Side-chain swaps in a minibinder modelled against a Yippee domain-containing protein

The target was a Yippee domain-containing protein from Streptosporangiales, and the sequence used may represent one domain of it.

Target sequence: MTKPETSRARRRQATRIMPAFNGLTLSEPFTCPNCHQHYGQVIQFTYGYVRQIDYEIGDTIVWEFGPPDDEGVPEAGRVYVEAILEGACSHCGRLLPWPRSAFEIELRKDAIVAARPGIHHMTHTREDRWVVAEP

The binding site consisted largely of loops, with contributions from strands and short helical segments. It included the target segment from Gly93 to Arg100, a neighbouring surface formed by Phe21, Gln44 and Ile84, and charged residues such as Glu71 and Glu127. The binder was a helical miniprotein of 89 residues that met this site through its first, third and fifth helices.

Starting binder sequence: MKKIRKLIQKHYGKDDGDELFKIFEDAMKEAKEEIKGMSDEDAINVVLEKVKKALREDEIFKNVLDNKKGENGINFLLILFFPVWMAMQ

Predicted complex (target, then binder):
Amino acid sequence: MTKPETSRARRRQATRIMPAFNGLTLSEPFTCPNCHQHYGQVIQFTYGYVRQIDYEIGDTIVWEFGPPDDEGVPEAGRVYVEAILEGACSHCGRLLPWPRSAFEIELRKDAIVAARPGIHHMTHTREDRWVVAEP
Amino acid sequence: MKKIRKLIQKHYGKDDGDELFKIFEDAMKEAKEEIKGMSDEDAINVVLEKVKKALREDEIFKNVLDNKKGENGINFLLILFFPVWMAMQ
């Protein structure tokens, strides 16, 4: 008999994978550059309390534990957060690579004020997930 | 590459995250000759197919693609991983 306890424990952990991302619904659907149909309308990001929280423009970032367990700087005056289009195109099924899939979320005192396609403030390193523009 | 590996580990834990990182690495290596000369859009989708096959065969990750949140997580991490790997080549 295999070691079911160890294998099952690992398999259970993998299938109970913690939510990795929060989502933000855009004001307008994103148009797929490949098939020119509606790609999707949600972007994913890792800022604040990251627990598959569904946000809309105007919502305030939720914090549970504070840094470093939560991601970011609570109550910062202005923060830009990297976000990525959720999933592959809903019509043609193709995934967009970075940077065509990139969006930039603007936060003011934790309020989500805008999300814009492209990279405007986060050009220094590919691995940064936010930048504090105003503490 | 260290920051992407840490991000993956944060999502899945150190051991499971390292296994996913290895799956991404192996998929890139396996795709290397096939993606030569392709646009990034074509190449990432070739790599994604290899990643999905590896996940379904993996004891830890075989069910991760069975729900949308799991699939979206894999896609997100690969989108971040892909350009960093390509820049190192």

All structures were computed, so every effect on binding described here is a prediction and not a measurement. Each mutant was compared with the parent sequence, meaning the best design up to that point, and every swap refers to a binder position.

1. When it came to p.Phe76Asn, predicted binding to the target got worse. In the fifth helix, binder Phe76 had rested against target Phe21, Gln44, Thr46 and Ile84. Asparagine still touched Phe21 and Ile84 and made hydrogen bonds to Gln44 and the Gly87 backbone of the target, but no longer reached Thr46. The new bonds apparently did not repay the cost of placing a small amide against a partly nonpolar surface, and phenylalanine was retained.

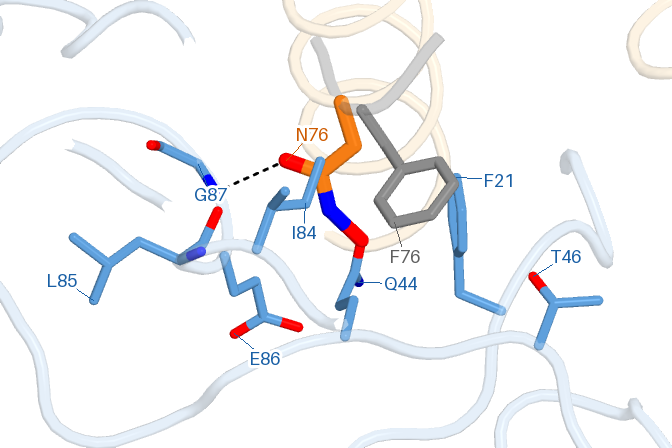
The p.Phe76Asn swap near target Phe21, Gln44, Thr46, Ile84 and Gly87, with the old side chain in gray, the new one in orange and target residues in blue. Dashes in these pictures mark polar contacts in a single prediction; only those that persist from model to model count as bonds in the text.

2. Modelling p.Gly73Lys suggested poorer binding to the target. Binder Gly73, also in the fifth helix, had only grazed target Phe21 and Gln44, whereas lysine lay against Ala20 and Phe21. Binder Ile79 and Phe82 gained contact with target Pro97, but the salt bridge from binder Lys3 to target Asp128, the hydrogen bond from binder His11 to the target Ala20 backbone, and the contact of binder Phe76 with target Thr46 all disappeared. The long side chain may have nudged the binder out of its previous seating. Glycine stayed.

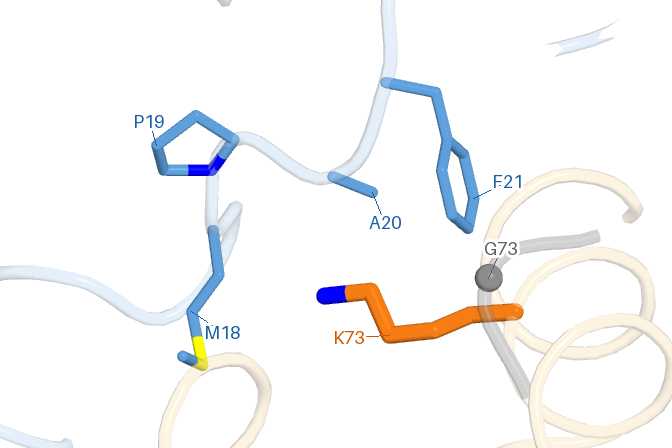
The p.Gly73Lys swap beside target Met18, Pro19, Ala20 and Phe21.

3. Under the p.Lys62Leu variant, interaction with the target was predicted to be essentially unaffected. Neither lysine nor leucine at this position in the fourth helix made lasting contact with the target, which probably explained why removing the charge mattered so little. A hydrogen bond appeared between binder Lys69 and target Gln52 without evident benefit, and the parent sequence was kept.

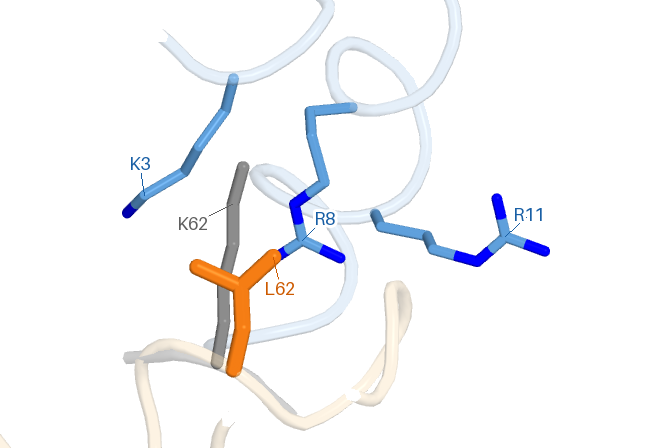
The p.Lys62Leu swap, shown with target Lys3, Arg8 and Arg11.

4. Following p.Pro83Ala, the modelled complex with the target was more stable. Both proline and alanine sat against target Trp98, so the local contact alone did not account for the gain. Proline lacks a backbone amide hydrogen and strains a helix, and alanine may have let the fifth helix settle more comfortably. Binder Phe82 now met target Pro97 and binder Glu41 met target Arg100, although binder His11 and Phe76 lost touch with target Ala20 and Thr46, respectively. This mutant became the parent sequence.

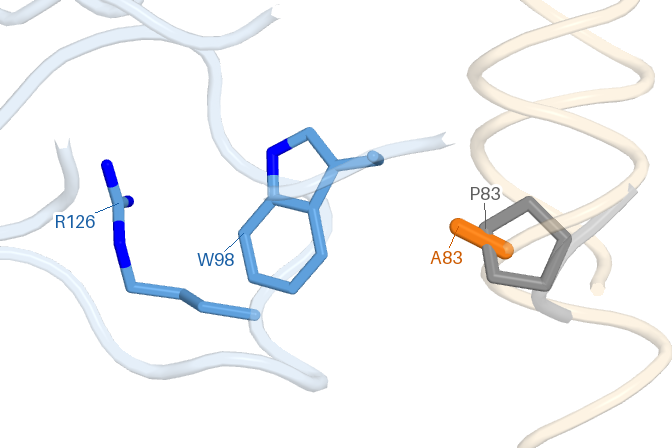
The p.Pro83Ala swap near target Trp98 and Arg126.

5. The p.Ile79Lys variant was expected to bind more weakly than the parent sequence. Binder Ile79 had nestled among target Ile84, Leu95 and Trp98, a strongly hydrophobic group. Lysine held on to Ile84 and formed hydrogen bonds to the target backbone at Leu85 and Gly87, but gave up Leu95 and Trp98. Binder Leu80 picked up contact with Trp98, while binder Asp40 left target Pro97. As in the first mutant, added hydrogen bonds seemed a poor exchange for nonpolar packing, particularly with a charge to accommodate. Isoleucine was retained.

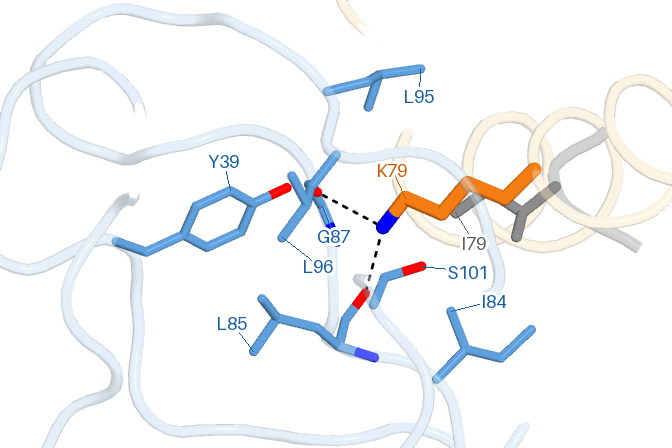
The p.Ile79Lys swap among target Ile84, Leu85, Gly87 and Leu95.

6. The predicted affinity of the p.Glu41Pro variant, set against the parent sequence, came out about even. Near the start of the third helix, binder Glu41 had made a backbone hydrogen bond to target Arg94, touched Pro97 and formed a salt bridge with Arg100. Proline preserved the backbone bond and the Pro97 contact but lost Arg100, while binder Ala83 gained contact with target Arg126. The salt bridge therefore appeared dispensable, and proline is usually tolerated in the first turn of a helix. The swap was not carried forward.

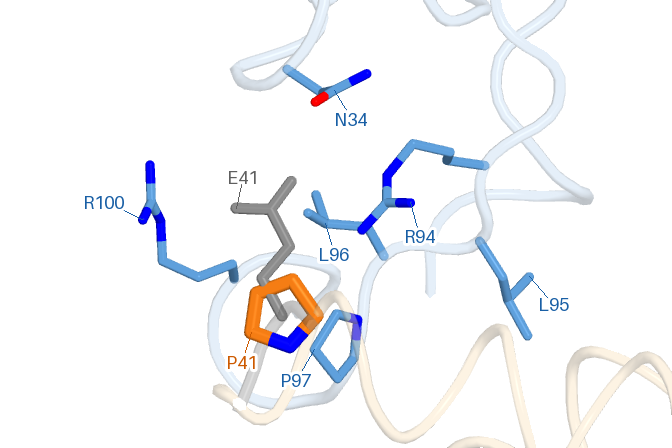
The p.Glu41Pro swap beside target Arg94, Pro97 and Arg100.

7. As for p.Ile44Asp/p.Leu48Val, computed binding got far worse. These residues, a turn apart in the third helix, had both covered target Leu95, with Ile44 also touching target Pro97. Aspartate kept only Pro97, and the shorter valine scarcely reached Leu95. Binder Glu41 also lost its backbone bond to target Arg94 and its packing against Arg100, and new contacts elsewhere, including a hydrogen bond to target Asn34, did not compensate. Uncovering Leu95 and bringing a carboxylate near it was a plausible cause, although the effects of the two swaps could not be separated. Both were discarded.

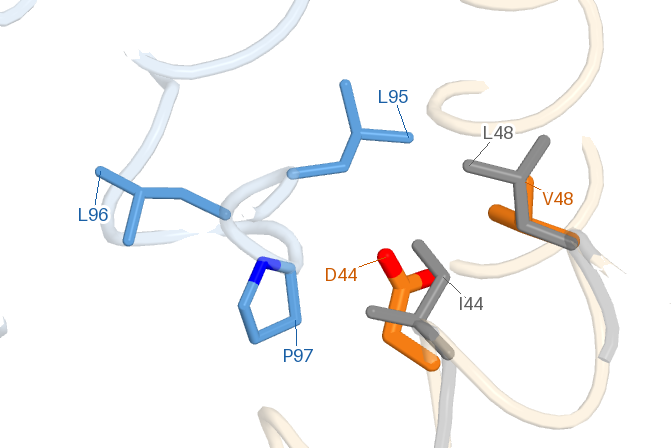
The p.Ile44Asp/p.Leu48Val swaps opposite target Leu95, Leu96 and Pro97.

8. The model of p.Glu41Phe/p.Val84Lys suggested largely unchanged binding to the target. Phenylalanine gave up the backbone bond to target Arg94 and the Arg100 salt bridge, and instead spread over target Asn34, Arg94, Leu96 and Pro97. In the fifth helix, binder Val84 had touched target Glu127; lysine formed a salt bridge with it but also approached the like charge of target Arg126. Binder Tyr12 gained target Ile17, and binder Phe82 lost Pro97. Gains and losses may have cancelled, and neither swap was adopted.

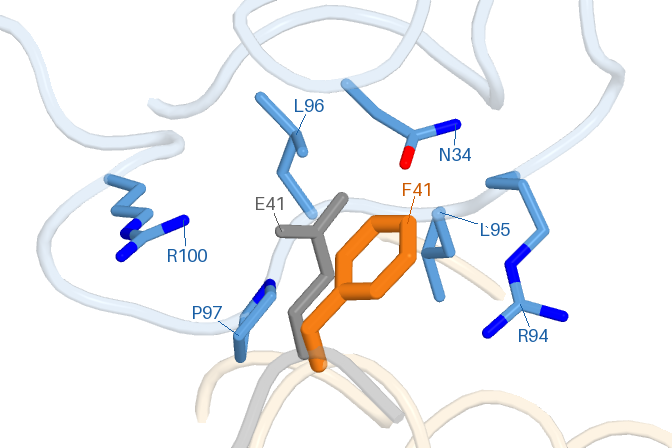
The p.Glu41Phe swap near target Asn34, Arg94, Leu96, Pro97 and Arg100.

9. With the p.Gly73Tyr variant, the modelled interaction with the target was disfavoured. Where glycine had merely brushed target Pro19 and Phe21, tyrosine packed against Phe21 and Gln52 and hydrogen-bonded to the latter. Binder His11 gained contacts with target Met18 and Ala20, while binder Glu41 stopped packing against target Arg100. These mostly added contacts did not readily explain the decline. Since lysine had also fared worse here, the position may have had little room for a large side chain, and glycine again stayed.

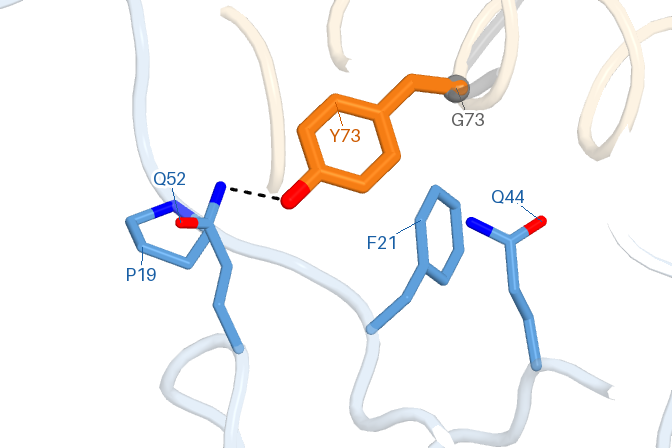
The p.Gly73Tyr swap beside target Pro19, Phe21, Gln44 and Gln52.

10. After p.Tyr12His/p.Phe76Leu, the complex was predicted to be about equally stable. In the first helix, histidine made only a glancing contact with target Pro19, against which tyrosine had packed, and binder Glu41 again stopped packing against target Arg100. Leucine, however, reproduced the contacts of phenylalanine with target Phe21, Gln44 and Ile84. Taken with the asparagine result, this implied that position 76 needed hydrophobic bulk more than an aromatic ring, although leucine was never tested alone. The parent sequence remained in place.

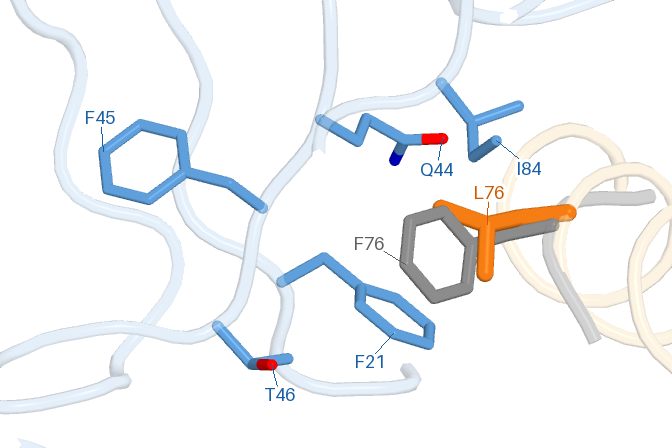
The p.Phe76Leu swap against target Phe21, Gln44 and Ile84.

11. The p.Asn45Trp variant was expected to show much weaker binding than the parent sequence. Binder Asn45, in the third helix, had fitted against target Arg94 and Leu95 and hydrogen-bonded to the Leu95 backbone. Tryptophan lost all of this and only skimmed target Gly93, and a renewed contact between binder Phe76 and target Thr46 did not offset the loss. The indole was probably too large to take the place of a compact amide so close to the target main chain. Asparagine was kept.

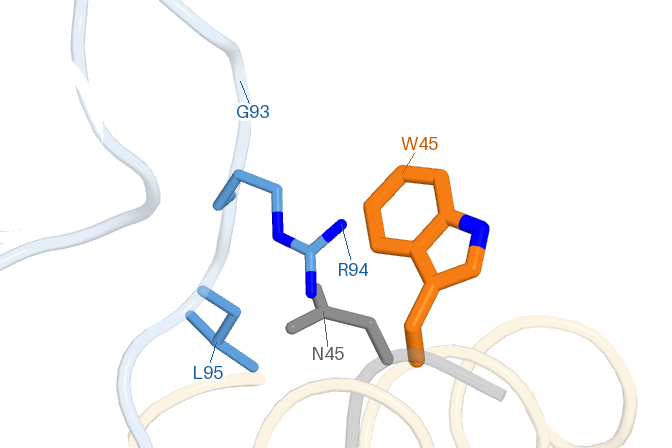
The p.Asn45Trp swap opposite target Gly93, Arg94 and Leu95.

12. In predicted affinity, the p.Glu41Asp/p.Asn75Leu variant came out ahead of the parent sequence. Aspartate preserved the interactions of glutamate, namely the backbone bond to target Arg94, the contact with Pro97, and the packing and salt bridge with Arg100. In the fifth helix, binder Asn75 had touched target Leu95, and leucine kept this contact while extending to target Gly87. A nonpolar partner for Leu95 was an attractive explanation, but neither swap was tested alone and the shorter acid may also have contributed. Both were carried into the new parent sequence.

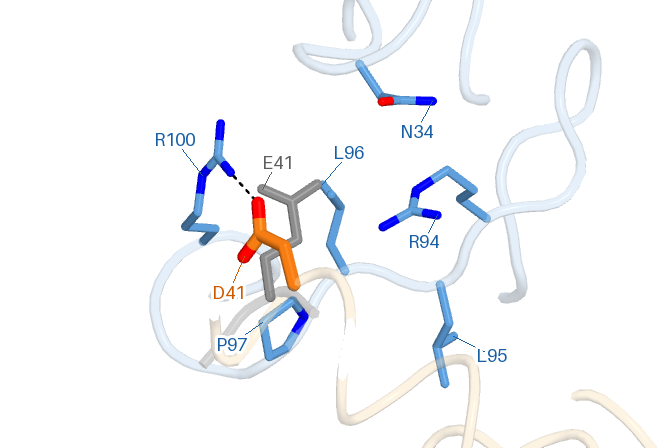
The p.Glu41Asp swap beside target Arg94, Pro97 and Arg100.

13. In the case of p.Asn45Tyr, modelled binding got far worse. Tyrosine still touched target Arg94 and found a hydrogen bond to the Gly93 backbone, but it lost both the packing and the backbone bond that asparagine had made with target Leu95. Tryptophan had given up the same interactions, which supported the inference that a bulky ring could not engage Leu95 from this position. The swap was rejected.

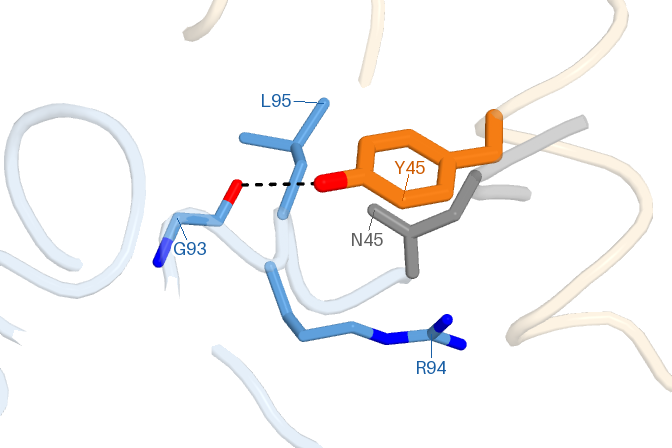
The p.Asn45Tyr swap near target Gly93, Arg94 and Leu95.

14. Calculations on p.Asn67Phe/p.Leu77Trp suggested much poorer binding to the target. In the parent sequence, binder Asn67 lay in a loop just within reach of target Met18, and Leu77 in the fifth helix leaned on target Phe21. The mutant could not be placed reliably on the target, so its contacts were unknown. Either aromatic side chain might have crowded the interface or disturbed the binder fold, but no cause could be assigned. Neither swap was kept.

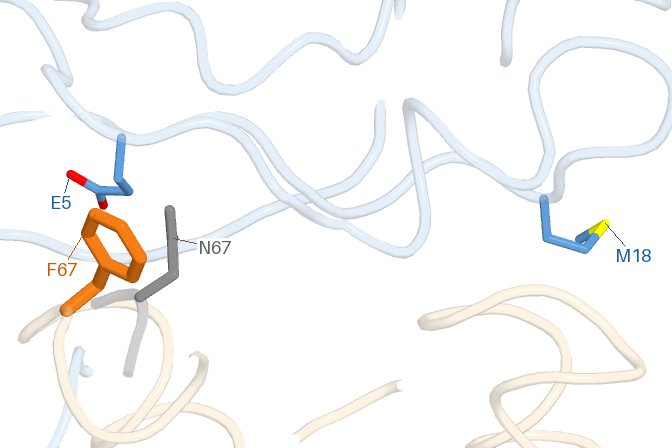
The p.Asn67Phe swap, shown with target Glu5 and Met18.

15. Under p.Lys69Val, the computed interaction with the target was practically unaffected. Binder Lys69, early in the fifth helix, had made only marginal contact with target Gln52, whereas valine packed against it. A small nonpolar contact with a polar side chain seemed to be worth little, and lysine remained.

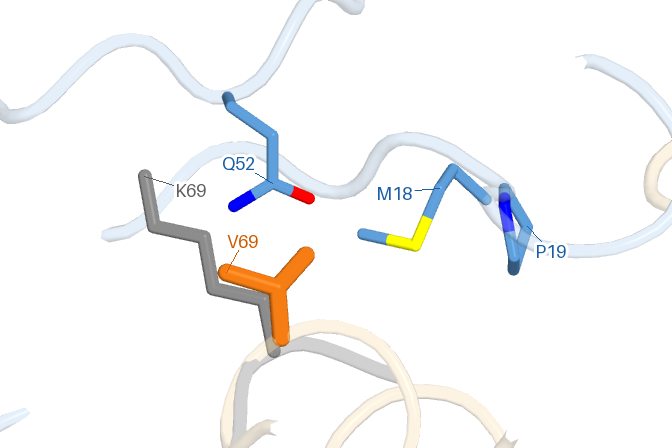
The p.Lys69Val swap near target Met18, Pro19 and Gln52.

16. Following p.Ile60Val, the predicted complex was about as stable as before. Binder Ile60, in a loop, had no persistent contact with the target, and valine came only into faint contact with target Ile17. Removing a methylene group so far from the centre of the interface presumably changed little, and the swap was not adopted.

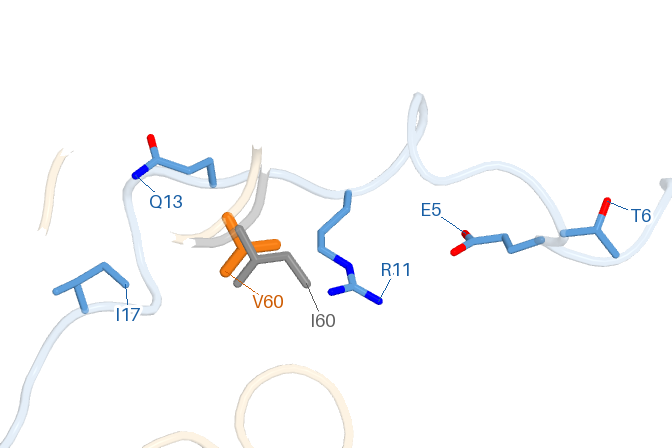
The p.Ile60Val swap, shown with target Arg11, Gln13 and Ile17.

The best design overall was that of mutant 12, which differed from the start by p.Glu41Asp/p.Asn75Leu/p.Pro83Ala. It was predicted to bind far better than the starting design, and its interface was modelled with confidence.

Final binder sequence: MKKIRKLIQKHYGKDDGDELFKIFEDAMKEAKEEIKGMSDDDAINVVLEKVKKALREDEIFKNVLDNKKGENGILFLLILFFAVWMAMQ

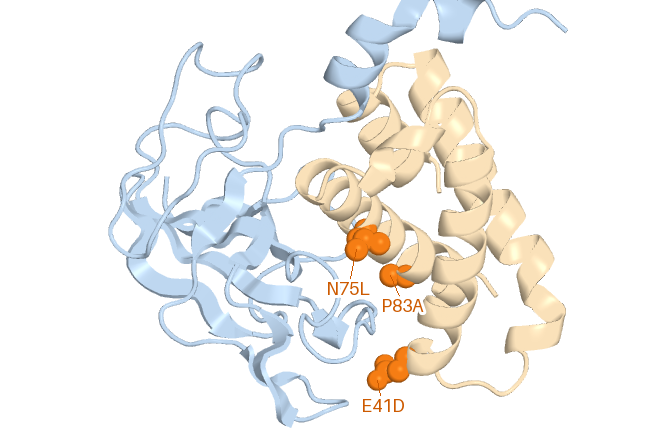
The whole final complex, with the target in pale blue, the binder in pale orange and the side chains that differ from the start as orange spheres.

Taken together, the predictions favoured a binder that surrounded target Leu95 and its hydrophobic neighbours Ile84, Pro97 and Trp98 with nonpolar side chains. Binder Ile44, Leu48, Leu75 and Ile79 provided this cover, supported by Leu80 and Phe82, while alanine was preferred to proline at position 83. Position 45 was best served by asparagine, whose small amide bonded to the target Leu95 backbone. Against target Phe21 and Ile84, binder position 76 favoured phenylalanine, with leucine apparently acceptable, and glycine was preferred at position 73. Binder Asp41 and Asp42 paired with target Arg100 and Arg94, respectively, although position 41 also tolerated uncharged residues, and positions 60, 62 and 69 were indifferent to the swaps tried. The models argued against polar or charged replacements in the hydrophobic centre, even when these added hydrogen bonds, and against aromatic rings at position 45, large side chains at position 73 and, less certainly, aromatic residues at positions 67 and 77 together.